Side-chain substitutions in a minibinder for a Flavobacterium acetyltransferase

The target was an acetyltransferase (GNAT) family protein from Flavobacterium.

Target sequence: MSIFKYFKMKTIHMYVYHRDTPYVVDLPEPEYAYHIEHNKKGQTTYRIEKEGCTIHESTVYKRLHFLGIINKQGPTIGNCFTHNDYRGHGIYPAMLNLITNKLLVEEQVPEVFVIVDVHNTPSIKGIEKAGFTLYATVKTKRFLFFYLNQEVHYGA

Starting binder sequence: NAEKAIEEIYKLAPYMNDYQREIQQKIIDEIREKKEEKGDDLTDEDILEIIKKFEEKIGDGSFFEDQ

Here is the predicted structure of the unmutated complex.
Amino acid sequence: MSIFKYFKMKTIHMYVYHRDTPYVVDLPEPEYAYHIEHNKKGQTTYRIEKEGCTIHESTVYKRLHFLGIINKQGPTIGNCFTHNDYRGHGIYPAMLNLITNKLLVEEQVPEVFVIVDVHNTPSIKGIEKAGFTLYATVKTKRFLFFYLNQEVHYGA
Amino acid sequence: NAEKAIEEIYKLAPYMNDYQREIQQKIIDEIREKKEEKGDDLTDEDILEIIKKFEEKIGDGSFFEDQ
């Protein structure tokens, strides 16, 4: 109905993690079976369901405008969710590792990215456990799909 | 609503570099063309589809629309 809910300035402060090497960490496979769904935008979602409930999902975006800020292109894993009752079981890093290995080996992409809010400490720990390293920190203002007043710091 | 959307996009001009202003103008031009085509039949969804087209053209963009 109203498009004007999208006409707001939002501050973005993100870590950009990346990984270019398959099998760099030895993590167990997820305990639960997952399935893969492709949506209308060509994005791929990995979802774990148990007894009709979604307990985890992660989405692969083939391309993000955000990565242009740091002059990179490549698949990004995001929109990640783990049900509260299943957190602390290693699902998130195991799924990141599985998806990343699949992308690097089967699709032969040169690297995979994960973008995370600088305050999201639980996700940051999982990303690092999955063998990702910090590539850049980005602070910017977003309006619609415009990234304004970009501030980029490379490295740790 | 077309004019309102165009006005809101124009408010960004002080914050934009030359490349962003080029994209801004292309979006505004398409909204104006759609308004000329549909007149009073133009909907908010028509305008949103134009904005989404540019979002998809640059990248898949869905990551920035997460909560």

All structures and changes in binding described here were computed, not measured.

The first round made the substitution E55D in the starting binder, which served as the template. E55, in helix 3, lay against target F145. The variant was expected to bind on par with the template and was not kept. D55 still touched F145, suggesting that a shorter acidic side chain could do the same job.

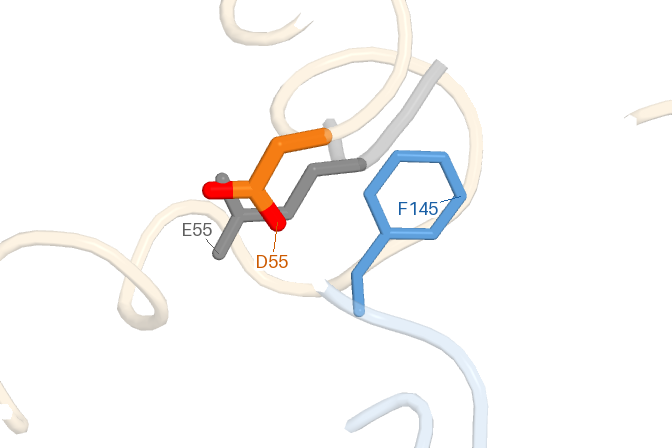
E55D beside target F145, with the old side chain in gray, the new one in orange and the target in blue. Throughout, dashed lines are the polar contacts of just the one model drawn; the description keeps to bonds found in a majority of the models.

Round 2 tested K4I in helix 1, where the lysine rested on target F4. The substitution was predicted to preserve affinity, and the template stayed unchanged. I4 met the same ring, probably offering a nonpolar surface much as the hydrocarbon stem of lysine had.

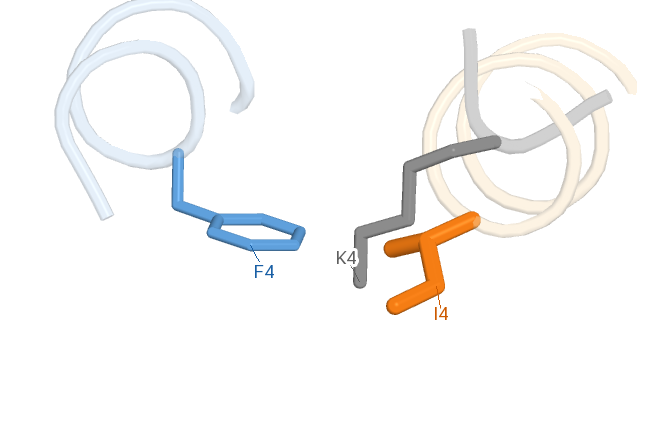
K4I beside target F4.

Round 3 introduced I58Y in helix 3, where the isoleucine contacted target H65 and F145. The computed effect on binding was favorable, and the variant became the template. Y58 packed against F145, while binder E55 and E56 gained salt bridges to target R142 and K41, respectively, and binder D60 reached target L64. The aromatic ring may have seated this end of the helix better, helping its neighbors engage.

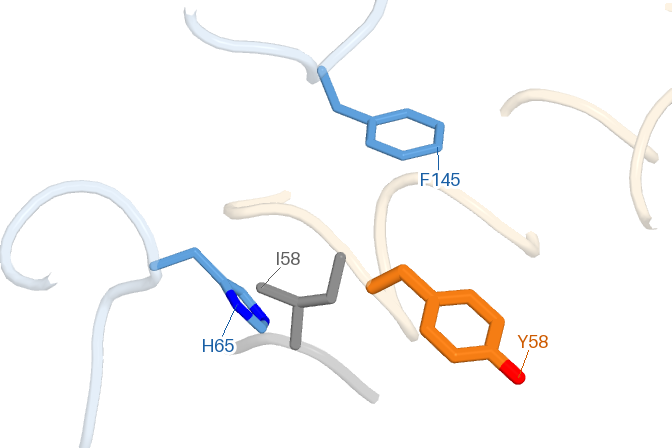
I58Y with target H65 and F145.

In round 4, E56D shortened the helix 3 residue that paired with target K41. The variant ranked alongside the template in predicted binding and was set aside. D56 kept the salt bridge, so the pairing apparently tolerated either side-chain length.

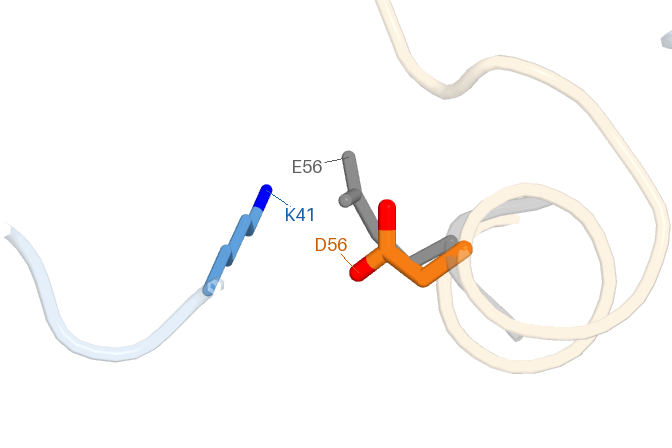
E56D beside target K41.

Round 5 combined E8R+F54W+F64I. E8 in helix 1 touched target F7, F54 in helix 3 touched target F145, and F64 in the C-terminal tail lay on target I12, M14, F66 and Y147. The variant was modelled to bind as strongly as the template, which was retained. Each new residue kept the old partners, with R8 adding target F4 and I64 adding target I115. A wider spread of contacts thus brought no evident benefit.

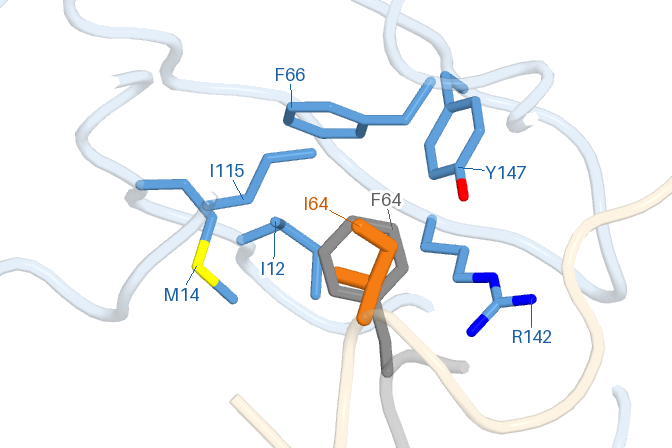
F64I among target I12, M14, F66, I115, R142 and Y147.

Round 6 tried Q20M+I47Y+D66Q. Q20 in helix 2 rested on target F146, I47 in helix 3 grazed target I3, and D66 in the tail brushed target Y61 and N79. Predicted binding went down, and the set was dropped. M20 added target L148, Y47 settled against I3, and Q66 stayed loosely near N79. The added packing did not explain the decline, and no single substitution could be blamed.

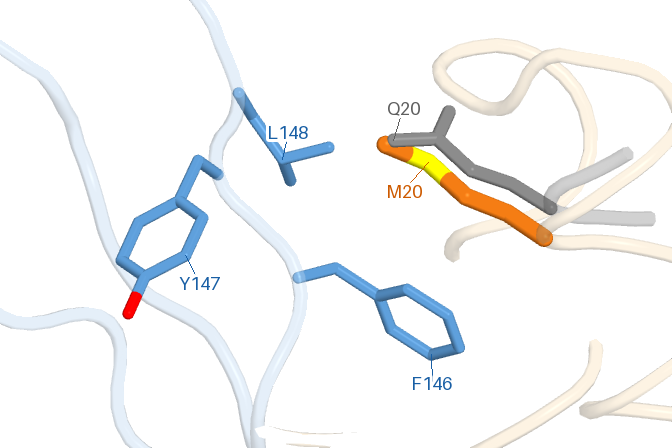
Q20M with target F146, Y147 and L148.

Round 7 made Q24S in helix 2, where the glutamine had only glancing contact with target F146. The variant was expected to bind far more strongly than the template and replaced it. Although smaller, S24 packed against F146, and binder L12 and F63 gained contacts with target M9 and T76, respectively. Removing a long polar side chain probably let the target's ring nestle closer to the helix.

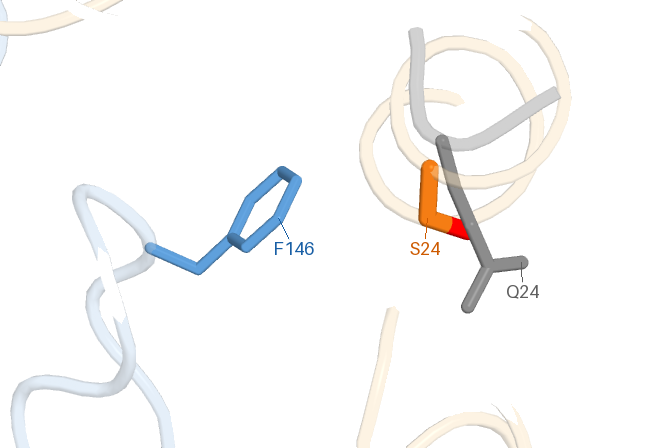
Q24S beside target F146.

Round 8 examined F63V in the tail, where the phenylalanine touched target Y61, L64, T76 and I115. Affinity was predicted to hold at the template's level, and the substitution was not adopted. V63 reached only Y61 and L64, which implied that the ring's other contacts contributed little.

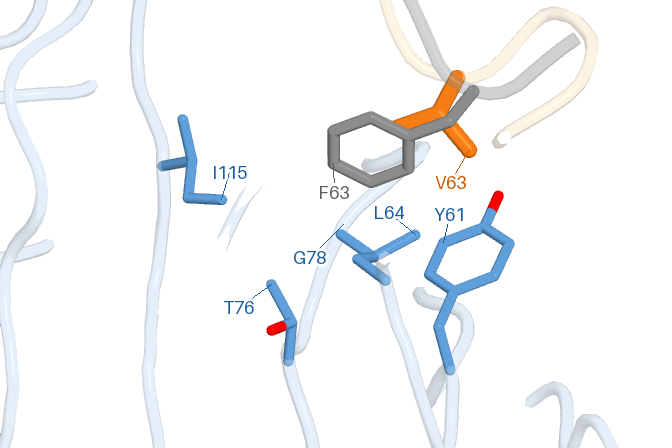
F63V with target Y61, L64, T76, G78 and I115.

Round 9 paired Y15E+S62L. Y15 in helix 1 skimmed target L148, and S62 in the tail had no lasting partner. The predicted effect on binding was favorable, and both substitutions entered the template. E15 lay loosely near target M9, L148 and N149, L62 found no stable contact, and the salt bridge from binder E55 to target R142 disappeared. These contacts did not account for the gain.

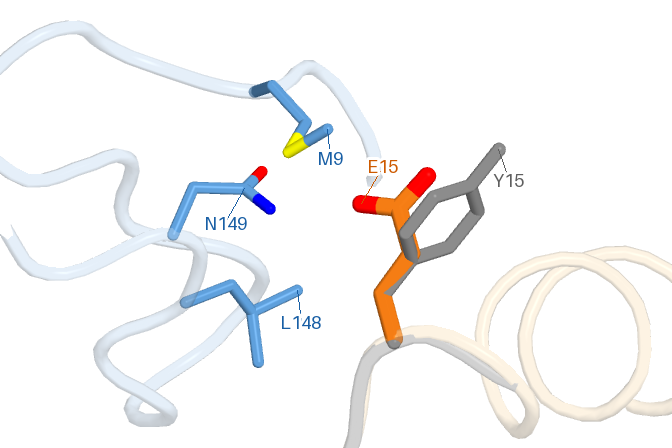
Y15E with target M9, L148 and N149.

Round 10 applied E15S+I23L+I27F. E15 lightly touched target M9, L148 and N149, while both helix 2 isoleucines pressed on target F145 and F146. The variant ranked far below the template in predicted binding and was discarded. S15 remained peripheral and L23 kept its partners, but F27 traded F146 for target L144. Binder I9 and M16 also lost target F143. Reshaping helix 2 may have disturbed the fit around the target's rings, although the substitutions were not tested separately.

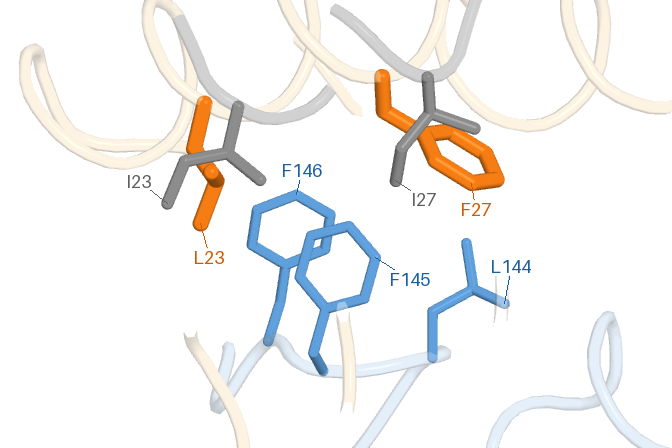
I27F and I23L with target L144, F145 and F146.

Round 11 tested K4R+E7A+G59A. In helix 1, K4 lay on target F4 and E7 had no regular partner, while G59, just past helix 3, grazed target H65 and F145. The variant was modelled to bind less strongly than the template and was not kept. R4 retained F4 and A59 packed against H65 and F145, but binder Y58 lost F145 and binder D60 lost its hydrogen bond to the H65 backbone. One possible cause was that the turn needed the small size or flexibility of glycine.

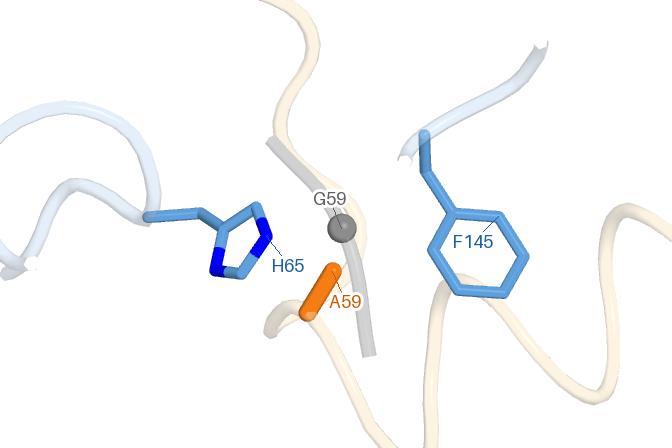
G59A with target H65 and F145.

Round 12 combined L12A+E15Y+E55D. L12 in helix 1 contacted target M9 and F143, E15 brushed target M9, L148 and N149, and E55 met target F145. Predicted binding stayed put, as did the template. A12 kept only F143, Y15 lay against M9 and L148, and D55 remained on F145. The substitutions could have been individually neutral or could have offset one another.

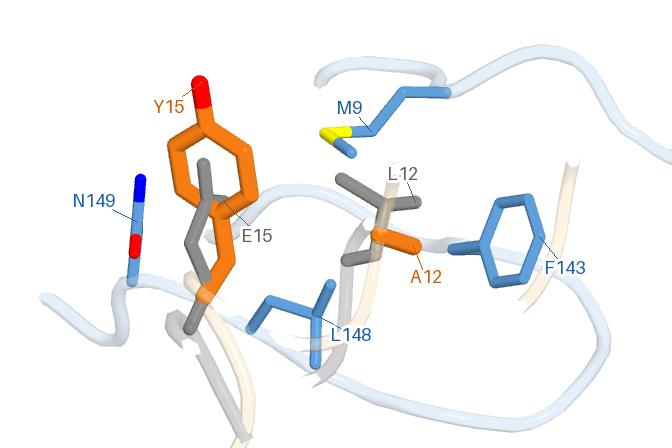
L12A and E15Y with target M9, F143, L148 and N149.

Round 13 tried L12A+E55D+E65L. L12 and E55 began with the same partners as before, and E65 in the tail only skirted target K10 and R142. The variant was expected to bind more strongly than the template and took its place. A12 and D55 held target F143 and F145, respectively, and L65 covered target I12, M14 and F66. Binder E15 gained a salt bridge to target K141 and a hydrogen bond to target N149. Leucine plausibly suited that nonpolar patch, but this variant differed from the preceding one at both 15 and 65, so keeping E15 may also have mattered.

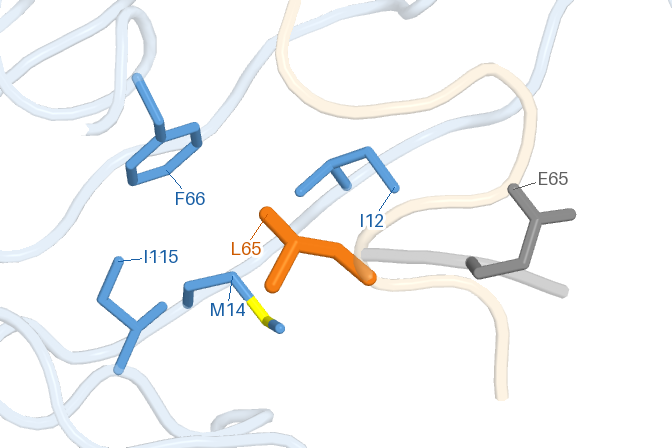
E65L with target I12, M14, F66 and I115, the old binder overlaid on the new pose.

Round 14 made F63L+D66A in the tail. F63 now rested on target K5 and Y6, and D66 formed a salt bridge with target R142. The pair was predicted to reduce affinity relative to the template and was rejected. L63 touched target Y6 and L144, whereas A66 had no persistent contact. Since position 63 had tolerated valine earlier, the lost charge pair was the likelier cause.

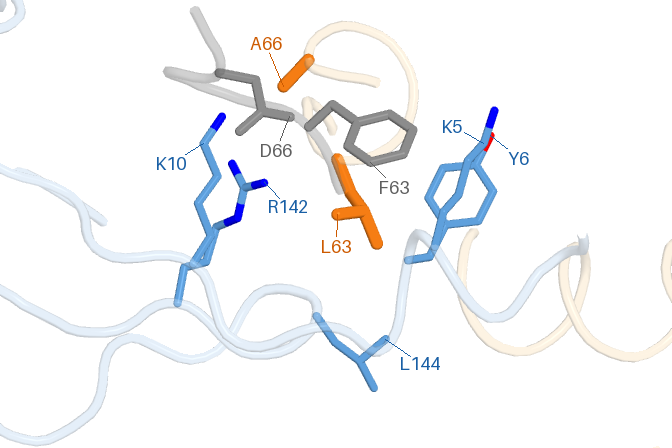
F63L and D66A with target K5, Y6, K10, R142 and L144.

In round 15, D55K reversed the charge of a helix 3 residue lying against target F145. The computed effect on binding was strongly unfavorable, and the template stood. K55 still touched F145, but binder Y58 lost that ring, and binder K57 and D60 lost hydrogen bonds to target H65 and Y147, respectively. Either acid had served at 55, so repulsion from nearby basic residues such as target R142 may have displaced this region.

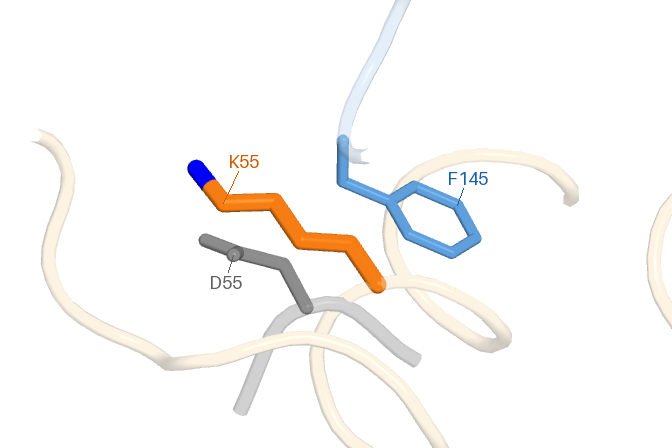
D55K beside target F145.

Round 16 introduced E15Y+M16V+L65S. E15 engaged target K141, L148 and N149, M16 in the loop after helix 1 lay on target F143 and F146, and L65 covered target I12, M14 and F66. The variant ranked below the template in predicted binding and was dropped. Y15 shifted to target M9, V16 only grazed target F146 and L148, and S65 left the nonpolar patch. Losses of both charge pairing and hydrophobic packing probably contributed.

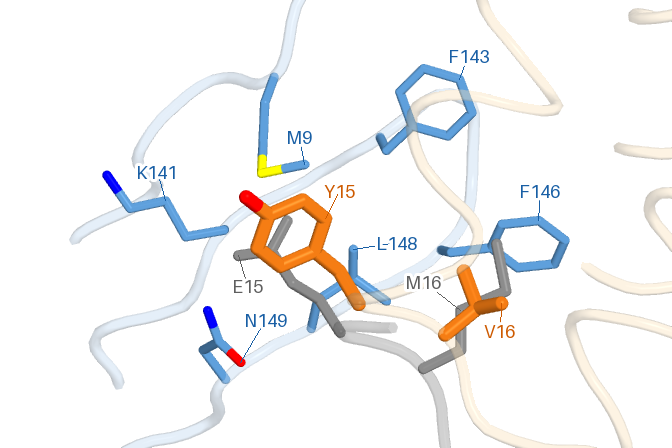
E15Y and M16V with target M9, K141, F143, F146, L148 and N149.

Round 17 tested I9L+F63D+Q67R. I9 in helix 1 contacted target F7 and F143, F63 touched target K5 and Y6, and the terminal Q67 had no settled partner. The variant was modelled to bind as strongly as the template and was not adopted. L9 kept F143, D63 brushed target Y6 and R142, and R67 brushed target K10. Again, the ring at 63 appeared dispensable.

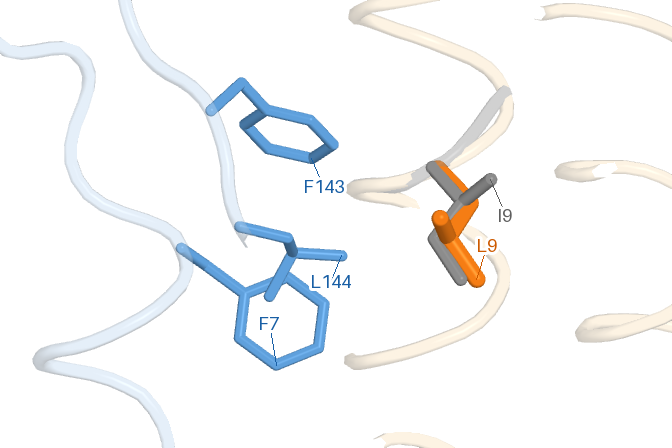
I9L with target F7, F143 and L144.

The best design overall came from round 13. It carried L12A+Y15E+Q24S+E55D+I58Y+S62L+E65L and was predicted to bind far more strongly than the starting binder, through a confidently modelled interface.

Final binder sequence: NAEKAIEEIYKAAPEMNDYQREISQKIIDEIREKKEEKGDDLTDEDILEIIKKFDEKYGDGLFFLDQ

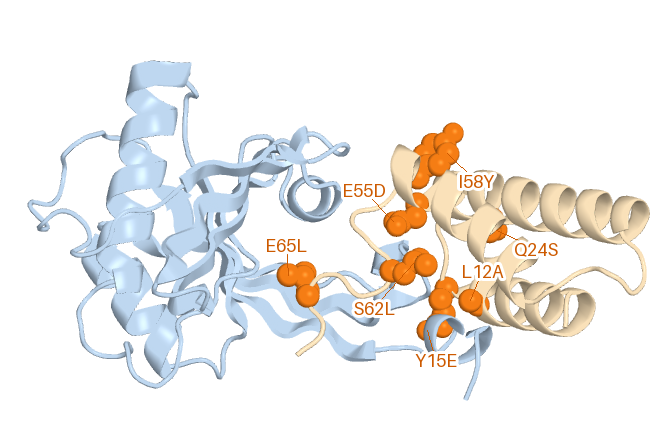
The final complex, with the target in pale blue, the binder in pale orange and side chains that differ from the start as orange spheres.

The predictions favored a largely nonpolar cradle for target F143, F145 and F146, built from binder I9, A12, M16, I23, I27 and F54, with binder Q20 hydrogen bonding to the backbone of target Y147. Binder positions 4, 5, 8, 47, 48 and 51 covered the target's N-terminal helix, and 4 and 8 accepted other side chains. The clearest preferences, each tested alone, were a small serine at 24, tyrosine at 58, and an acid rather than lysine at 55.

With less certainty, because the substitutions came in groups, the predictions favored glutamate at 15 facing target K141, aspartate at 66 facing target R142, and leucines at 62 and 65 against nonpolar surfaces. Binder position 63 appeared tolerant. The changes to avoid were lysine at 55, the combination that reshaped the isoleucines at 23 and 27, and, more tentatively, sets that replaced binder G59, shortened M16, made position 65 polar or removed the charge at 66.